# Mutations in a minibinder against a Methanobacterium DUF3892 protein

The target was a DUF3892 domain-containing protein from Methanobacterium.

Target sequence: MTEWGDYGISAVRYDGETRIDQVRVHKNNKGIMDNSEIWPRRDVIAALKMNFELITLIDNDQGQWVMGSKVVIDDVGGTDYIKTVKDGTTRDNLDNLPRF

Starting binder sequence: QRRRRELERKQRRMQALFDEFNRKRRSAEENRQYLRRFFQLAREAASLVGGIEFNFDFEEDFDADDGPFDDNEVAIVFRLALRLLERFLEKLEQ

All structures and outcomes described here were computational predictions, and none was confirmed by experiment.

## Trial 1: Ile76Lys

The predicted effect of Ile76Lys on binding was strongly negative, and the starting sequence remained the working design. Ile76, in the binder's fourth helix, had rested against the target's Trp39 and Asp43. With lysine there, the binder could not be placed reliably. A nonpolar surface against the tryptophan ring may have mattered more than a possible charge pair with the aspartate.

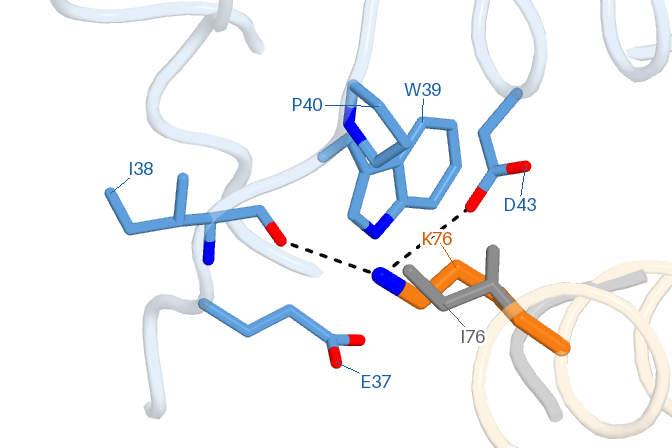
Ile76Lys near target Trp39 and Asp43, with the old side chain in gray, the new one in orange and target residues in blue. In every panel, a dashed line is a polar contact in that particular model; the text counts only contacts that most of the models share.

## Trial 2: Asp61Arg, Ile76Leu and Arg79His

According to the model, Asp61Arg, Ile76Leu and Arg79His together likely diminished binding greatly, and they were discarded. The binder's Asp61 and Arg79 had formed salt bridges with target Lys49 and Glu37, respectively. Reversing one charge and largely removing the other could have undone both, while leucine changed the shape offered to target Trp39. No dependable pose emerged to distinguish these possibilities.

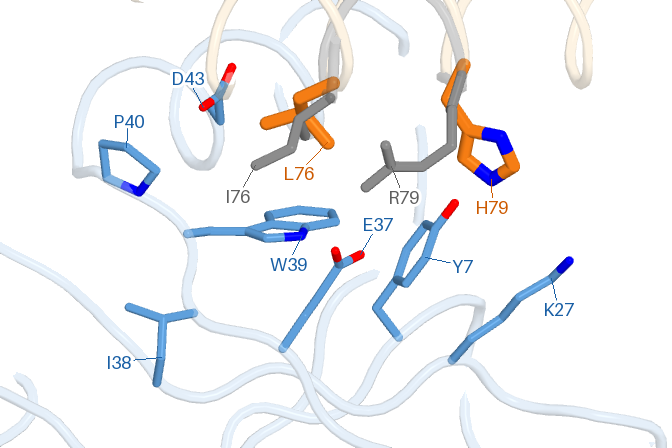
Ile76Leu and Arg79His, with the variant laid onto the earlier pose, near target Glu37, Trp39 and Asp43.

## Trial 3: Val77Tyr, Leu80Thr and Arg83Tyr

Where Val77Tyr, Leu80Thr and Arg83Tyr were made in the fourth helix, predicted affinity slipped, and none was kept. Tyr77 gained a hydrogen bond to target Asp43, and Tyr83 exchanged a hydrogen bond to target Tyr7 for bonds to the backbone of Asp6 and Asn28. However, Leu80 had nestled among the target's Tyr7, Trp39, Ala47, Met50 and Phe52, and the smaller, polar threonine no longer reached Ala47 or Met50. Poorer filling of this hydrophobic patch may have outweighed the gains.

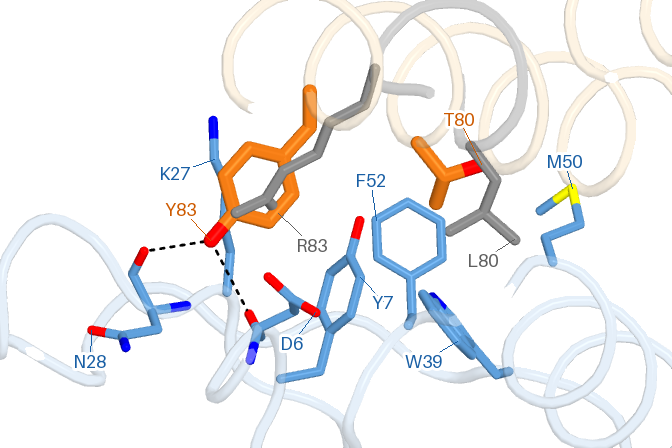
Arg83Tyr and Leu80Thr beside target Asp6, Tyr7, Asn28, Trp39, Met50 and Phe52.

## Trial 4: Glu53Gly, Asp70Arg and Arg83Glu

The computed effect of Glu53Gly, Asp70Arg and Arg83Glu was positive, and all three entered the working design. Binder Arg83 had stood close to the like charge of target Lys27; glutamate formed a salt bridge there and retained the hydrogen bond to target Tyr7. Loop residue 70, previously without a stable contact, now paired with target Asp21 and lay against Gln22 and Pro40. Gly53 kept the backbone hydrogen bond to target Asn51. Better charge matching was a plausible cause, although no single mutation could be credited.

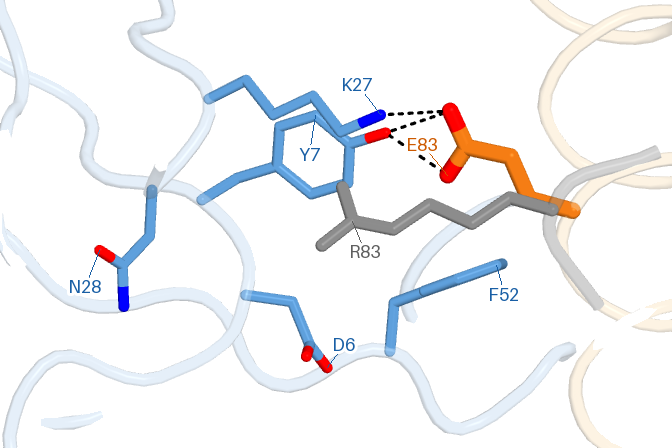
Arg83Glu near target Tyr7, Lys27 and Phe52.

## Trial 5: Asn72Thr, Leu80Ile and Arg87Val

The model indicated that Asn72Thr, Leu80Ile and Arg87Val likely weakened binding severely, so the working design stood. Binder Asn72 had hydrogen-bonded to the backbone of target Ile38, Leu80 had occupied the hydrophobic patch, and Arg87 had paired with target Asp6 while touching Phe52. The variant had no trustworthy placement. All three replacements branch at the beta carbon, which may have strained the helix, and valine could not form a salt bridge.

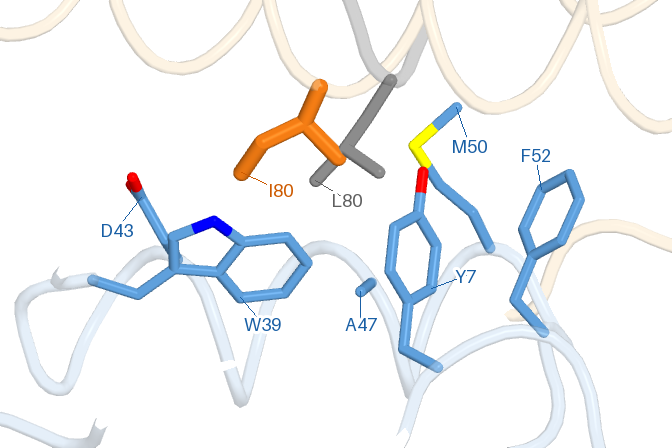
Leu80Ile among target Tyr7, Trp39, Ala47, Met50 and Phe52.

## Trial 6: Phe58Met

With Phe58Met, modelled affinity fell, and phenylalanine was retained. Neither side chain at this third-helix position touched the target consistently, so direct contacts did not explain the result. Nearby, binder Asn55 lost its backbone hydrogen bond to target Lys49, Phe56 left target Met50, and Phe62 left target Asp43. Phe58 may have supported these neighbours from within the binder.

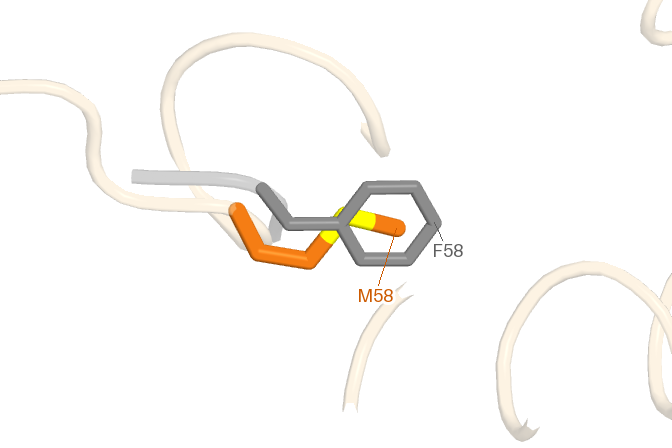
Phe58Met, with no target residue close enough to be drawn.

## Trial 7: Glu73Trp

The expected effect of Glu73Trp on binding was sharply negative, and it was rejected. Glu73, in the fourth helix, had lain against target Pro40 and Arg42 and formed a salt bridge with the arginine. Tryptophan still touched both but lost the bridge, and binder Phe62 lost its backbone hydrogen bond to Arg42. The charge pair appeared to be worth more than relief from the nearby negative charge of target Asp43, although the ring's bulk may also have interfered.

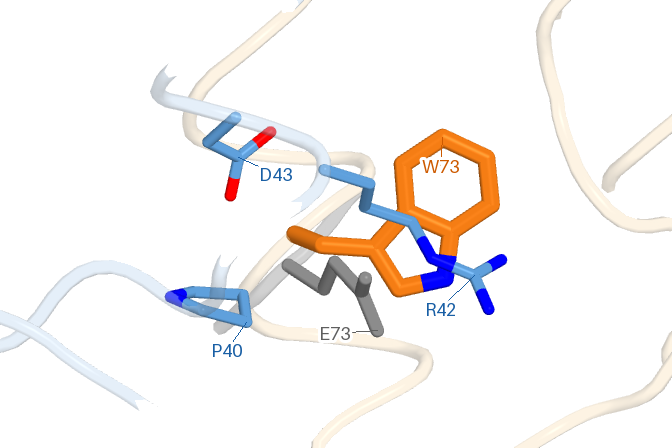
Glu73Trp beside target Pro40, Arg42 and Asp43.

## Trial 8: Asn55Phe, Glu73Trp and Ala81Phe

By the model's account, Asn55Phe, Glu73Trp and Ala81Phe likely reduced binding substantially, and none was carried forward. Trp73 again lacked the bridge to target Arg42. Phe55 lost the backbone hydrogen bond to target Lys49, whose salt bridge with binder Asp61 also disappeared, and Phe81, like alanine, only grazed target Met50. Since Glu73Trp alone had caused a large predicted loss, the phenylalanines could not be judged separately.

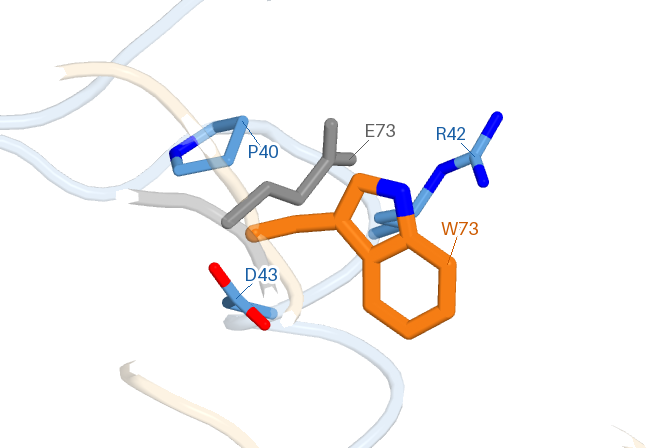
Glu73Trp in the triple variant, with target Pro40, Arg42 and Asp43.

## Trial 9: Phe62Pro

Where Phe62Pro was introduced, computed affinity declined, and the working design was unchanged. Phe62, in the third helix, had leaned on target Arg42 and Asp43 and made a backbone hydrogen bond to Arg42. Proline held no lasting contact, and binder Asn55, Phe56 and Asp61 lost interactions with target Lys49 or Met50. Removing the aromatic ring and constraining the backbone probably disturbed the whole segment.

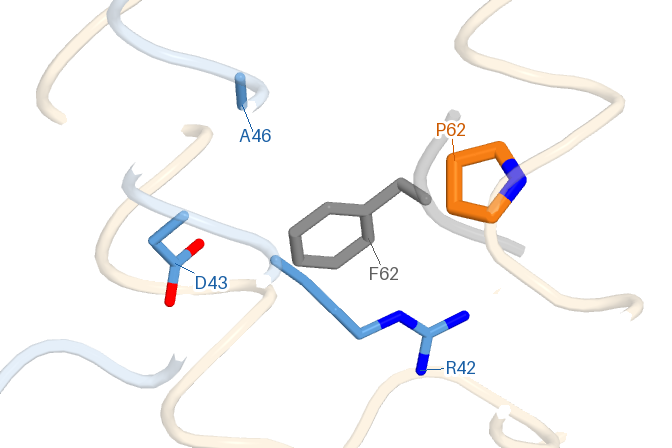
Phe62Pro near target Arg42, Asp43 and Ala46.

## Trial 10: Phe39Tyr, Arg70Met and Asn72Gln

The predicted effect of Phe39Tyr, Arg70Met and Asn72Gln was about neutral, and they were not adopted. Binder Tyr39 preserved the contact with target Met50, and Gln72 preserved the hydrogen bond to the backbone of target Ile38. Met70 gave up the arginine's contacts with target Asp21, Gln22 and Pro40. These were therefore either dispensable or offset by other changes, such as a new hydrogen bond between binder Asn55 and target Asn51.

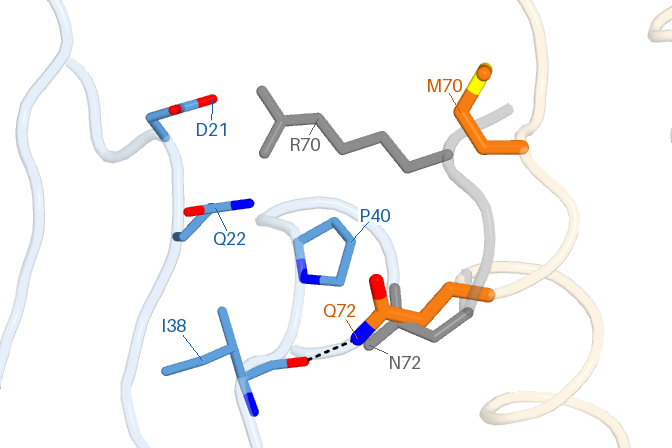
Arg70Met and Asn72Gln near target Asp21, Gln22, Ile38 and Pro40.

## Trial 11: Gly51Asp

The model suggested that Gly51Asp likely enhanced binding, and it joined the working design. The glycine, in a binder loop, had made no regular contact, and aspartate only brushed target Asn51. The gains lay elsewhere: binder Phe56 formed a backbone hydrogen bond with target Lys49, Asp66 paired with target Arg19, and Ala81 settled against target Met50. Replacing a flexible glycine may have steadied the loop in a favourable conformation.

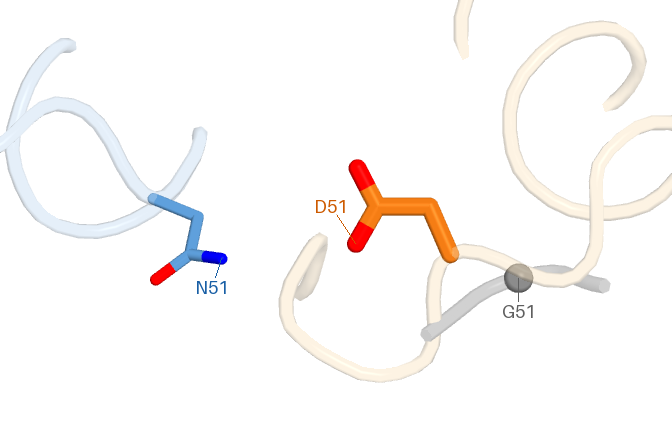
Gly51Asp beside target Asn51, with the old binder laid onto the new pose.

## Trial 12: Phe54Val

With Phe54Val in the same loop, predicted affinity dropped, so Phe54 stayed. Both side chains touched target Met50, but with valine the binder's Phe56 and Phe62 lost their backbone hydrogen bonds to target Lys49 and Arg42, respectively. The larger ring may have been needed to hold the surrounding chain in position.

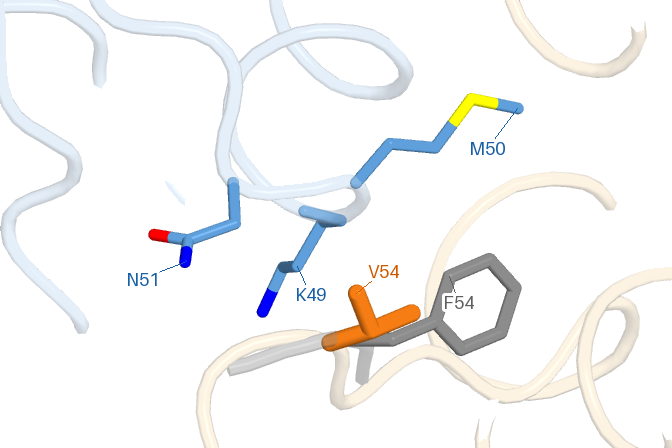
Phe54Val near target Lys49, Met50 and Asn51.

## Trial 13: Gly53Arg

The modelled effect of Gly53Arg was negative, and glycine was kept. Gly53 had only skimmed target Lys49 and Asn51, whereas arginine lay against Asn51; farther away, binder Glu73 stopped packing against target Arg42. The added contact thus brought no net benefit. The loop may have preferred glycine's backbone freedom, but the contacts offered no clear explanation.

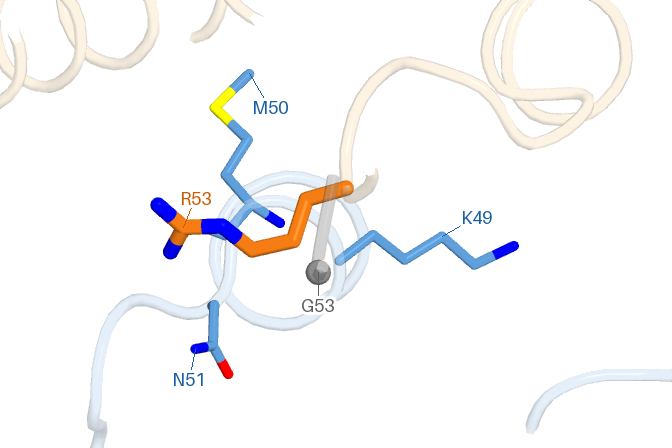
Gly53Arg near target Lys49, Met50 and Asn51, with the old binder laid onto the new pose.

## Trial 14: Asp61Ile

From what the model showed, Asp61Ile likely diminished binding, and it was set aside. Isoleucine touched target Ile45, Ala46 and Lys49 and removed a like-charge approach to target Asp80, but it forfeited the salt bridge to Lys49. Binder Asn55 and Phe56 also lost their backbone hydrogen bonds to that lysine. The charge pair seemed more useful than broader nonpolar contact, consistent with the predicted loss in the variant containing Asp61Arg.

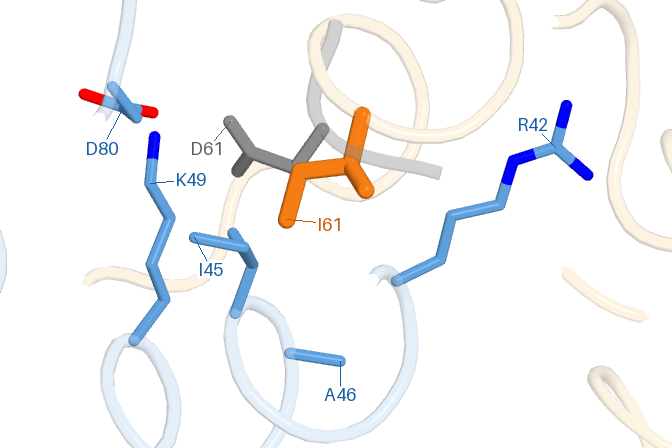
Asp61Ile among target Ile45, Ala46, Lys49 and Asp80.

## Trial 15: Glu60Arg

Where Glu60Arg was made, expected affinity climbed, and the mutation became part of the working design. Glu60, in the third helix, had no persistent contact with the target, and arginine merely brought a positive charge near target Lys49, normally an unfavourable arrangement. The contacts did not explain the gain. An effect within the binder, whose neighbouring sequence was strongly acidic, was one possibility.

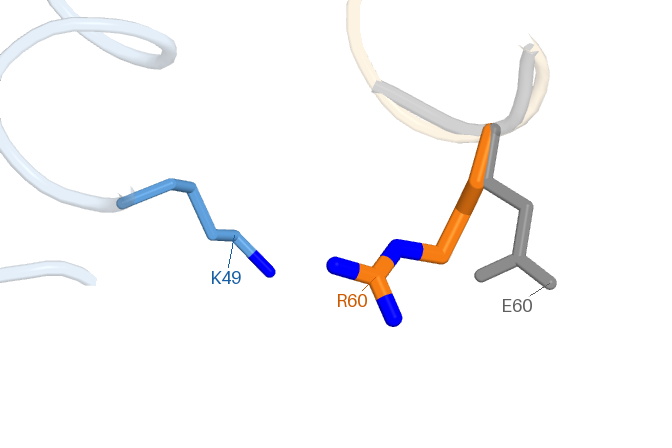
Glu60Arg near target Lys49.

## Trial 16: Gly53Arg, Phe56Ser and Phe69Val

The computed effect of Gly53Arg, Phe56Ser and Phe69Val was markedly negative, and all were dropped. Binder Phe56 had covered target Ala46, Lys49 and Met50 and shared a backbone hydrogen bond with Lys49; serine maintained none of this. Val69 scarcely reached target Arg42, against which the phenylalanine had rested, and Arg53 again met target Asn51. Losing the two loop aromatics probably added to the penalty seen with Gly53Arg alone.

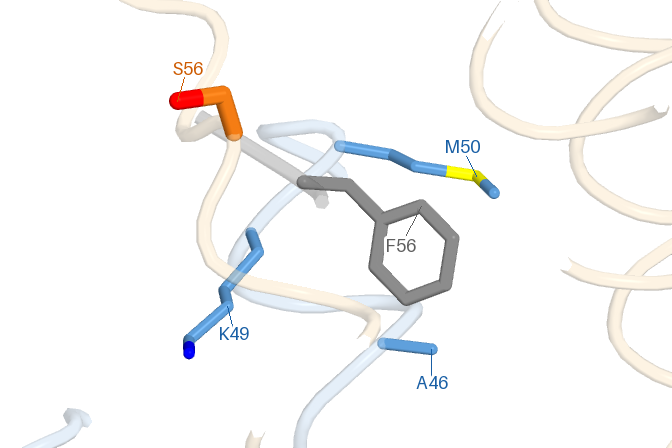
Phe56Ser near target Ala46, Lys49 and Met50.

## Trial 17: Phe54Leu, Leu80Val and Ala81Leu

According to the model, Phe54Leu, Leu80Val and Ala81Leu likely impaired binding greatly, and the working design was retained. Binder Leu54 and Leu81 still touched target Met50, but the shorter Val80 no longer reached target Tyr7. Binder Phe56 also lost its backbone hydrogen bond to target Lys49. Every variant replacing Leu80 had now fared worse, suggesting a preference for leucine's shape, although that position was never changed alone.

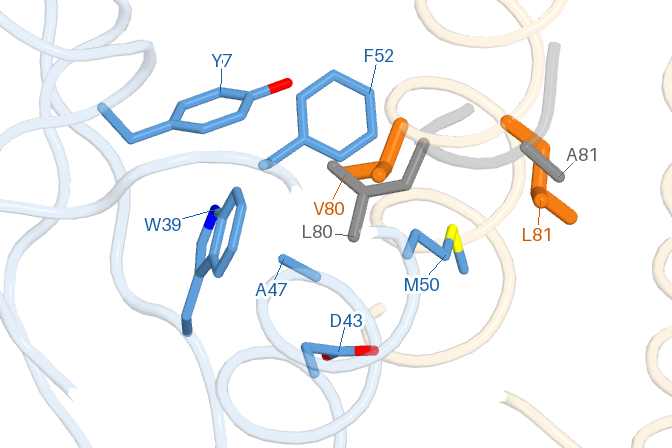
Leu80Val and Ala81Leu near target Tyr7, Trp39, Ala47, Met50 and Phe52.

## The final design and the target's preferences

The best design carried Gly51Asp, Glu53Gly, Glu60Arg, Asp70Arg and Arg83Glu. It was predicted to bind far better than the starting design, with a confidently modelled interface.

Final binder sequence: QRRRRELERKQRRMQALFDEFNRKRRSAEENRQYLRRFFQLAREAASLVGDIGFNFDFERDFDADDGPFRDNEVAIVFRLALELLERFLEKLEQ

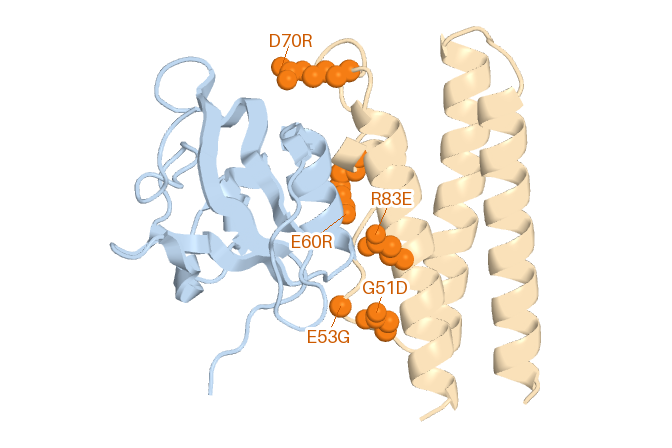
The final complex, with the target in pale blue, the binder in pale orange and side chains that differ from the start as orange spheres.

The predictions favoured a hydrophobic centre, with binder Leu80 among target Tyr7, Trp39, Ala47, Met50 and Phe52, and binder Ile76 against Trp39. Large aromatic side chains suited binder positions 54 and 56 beside target Met50, and positions 62 and 69 beside target Arg42, with Phe58 apparently supporting them.

Around this centre, the predictions favoured complementary charges, most clearly binder Glu73 opposite target Arg42 and binder Asp61 opposite target Lys49. Binder Arg79, Glu83 and Arg87 paired with target Glu37, Lys27 and Asp6, respectively, but were tested only in combinations, and Arg70 appeared replaceable. Binder Asp51, Gly53 and Arg60 were preferred despite little direct contact.

The predictions argued against shrinking the aromatics, placing lysine at binder position 76 or proline at 62, and trading the salt bridges at 61 and 73 for nonpolar bulk. Less certainly, they disfavoured beta-branched residues at binder position 80.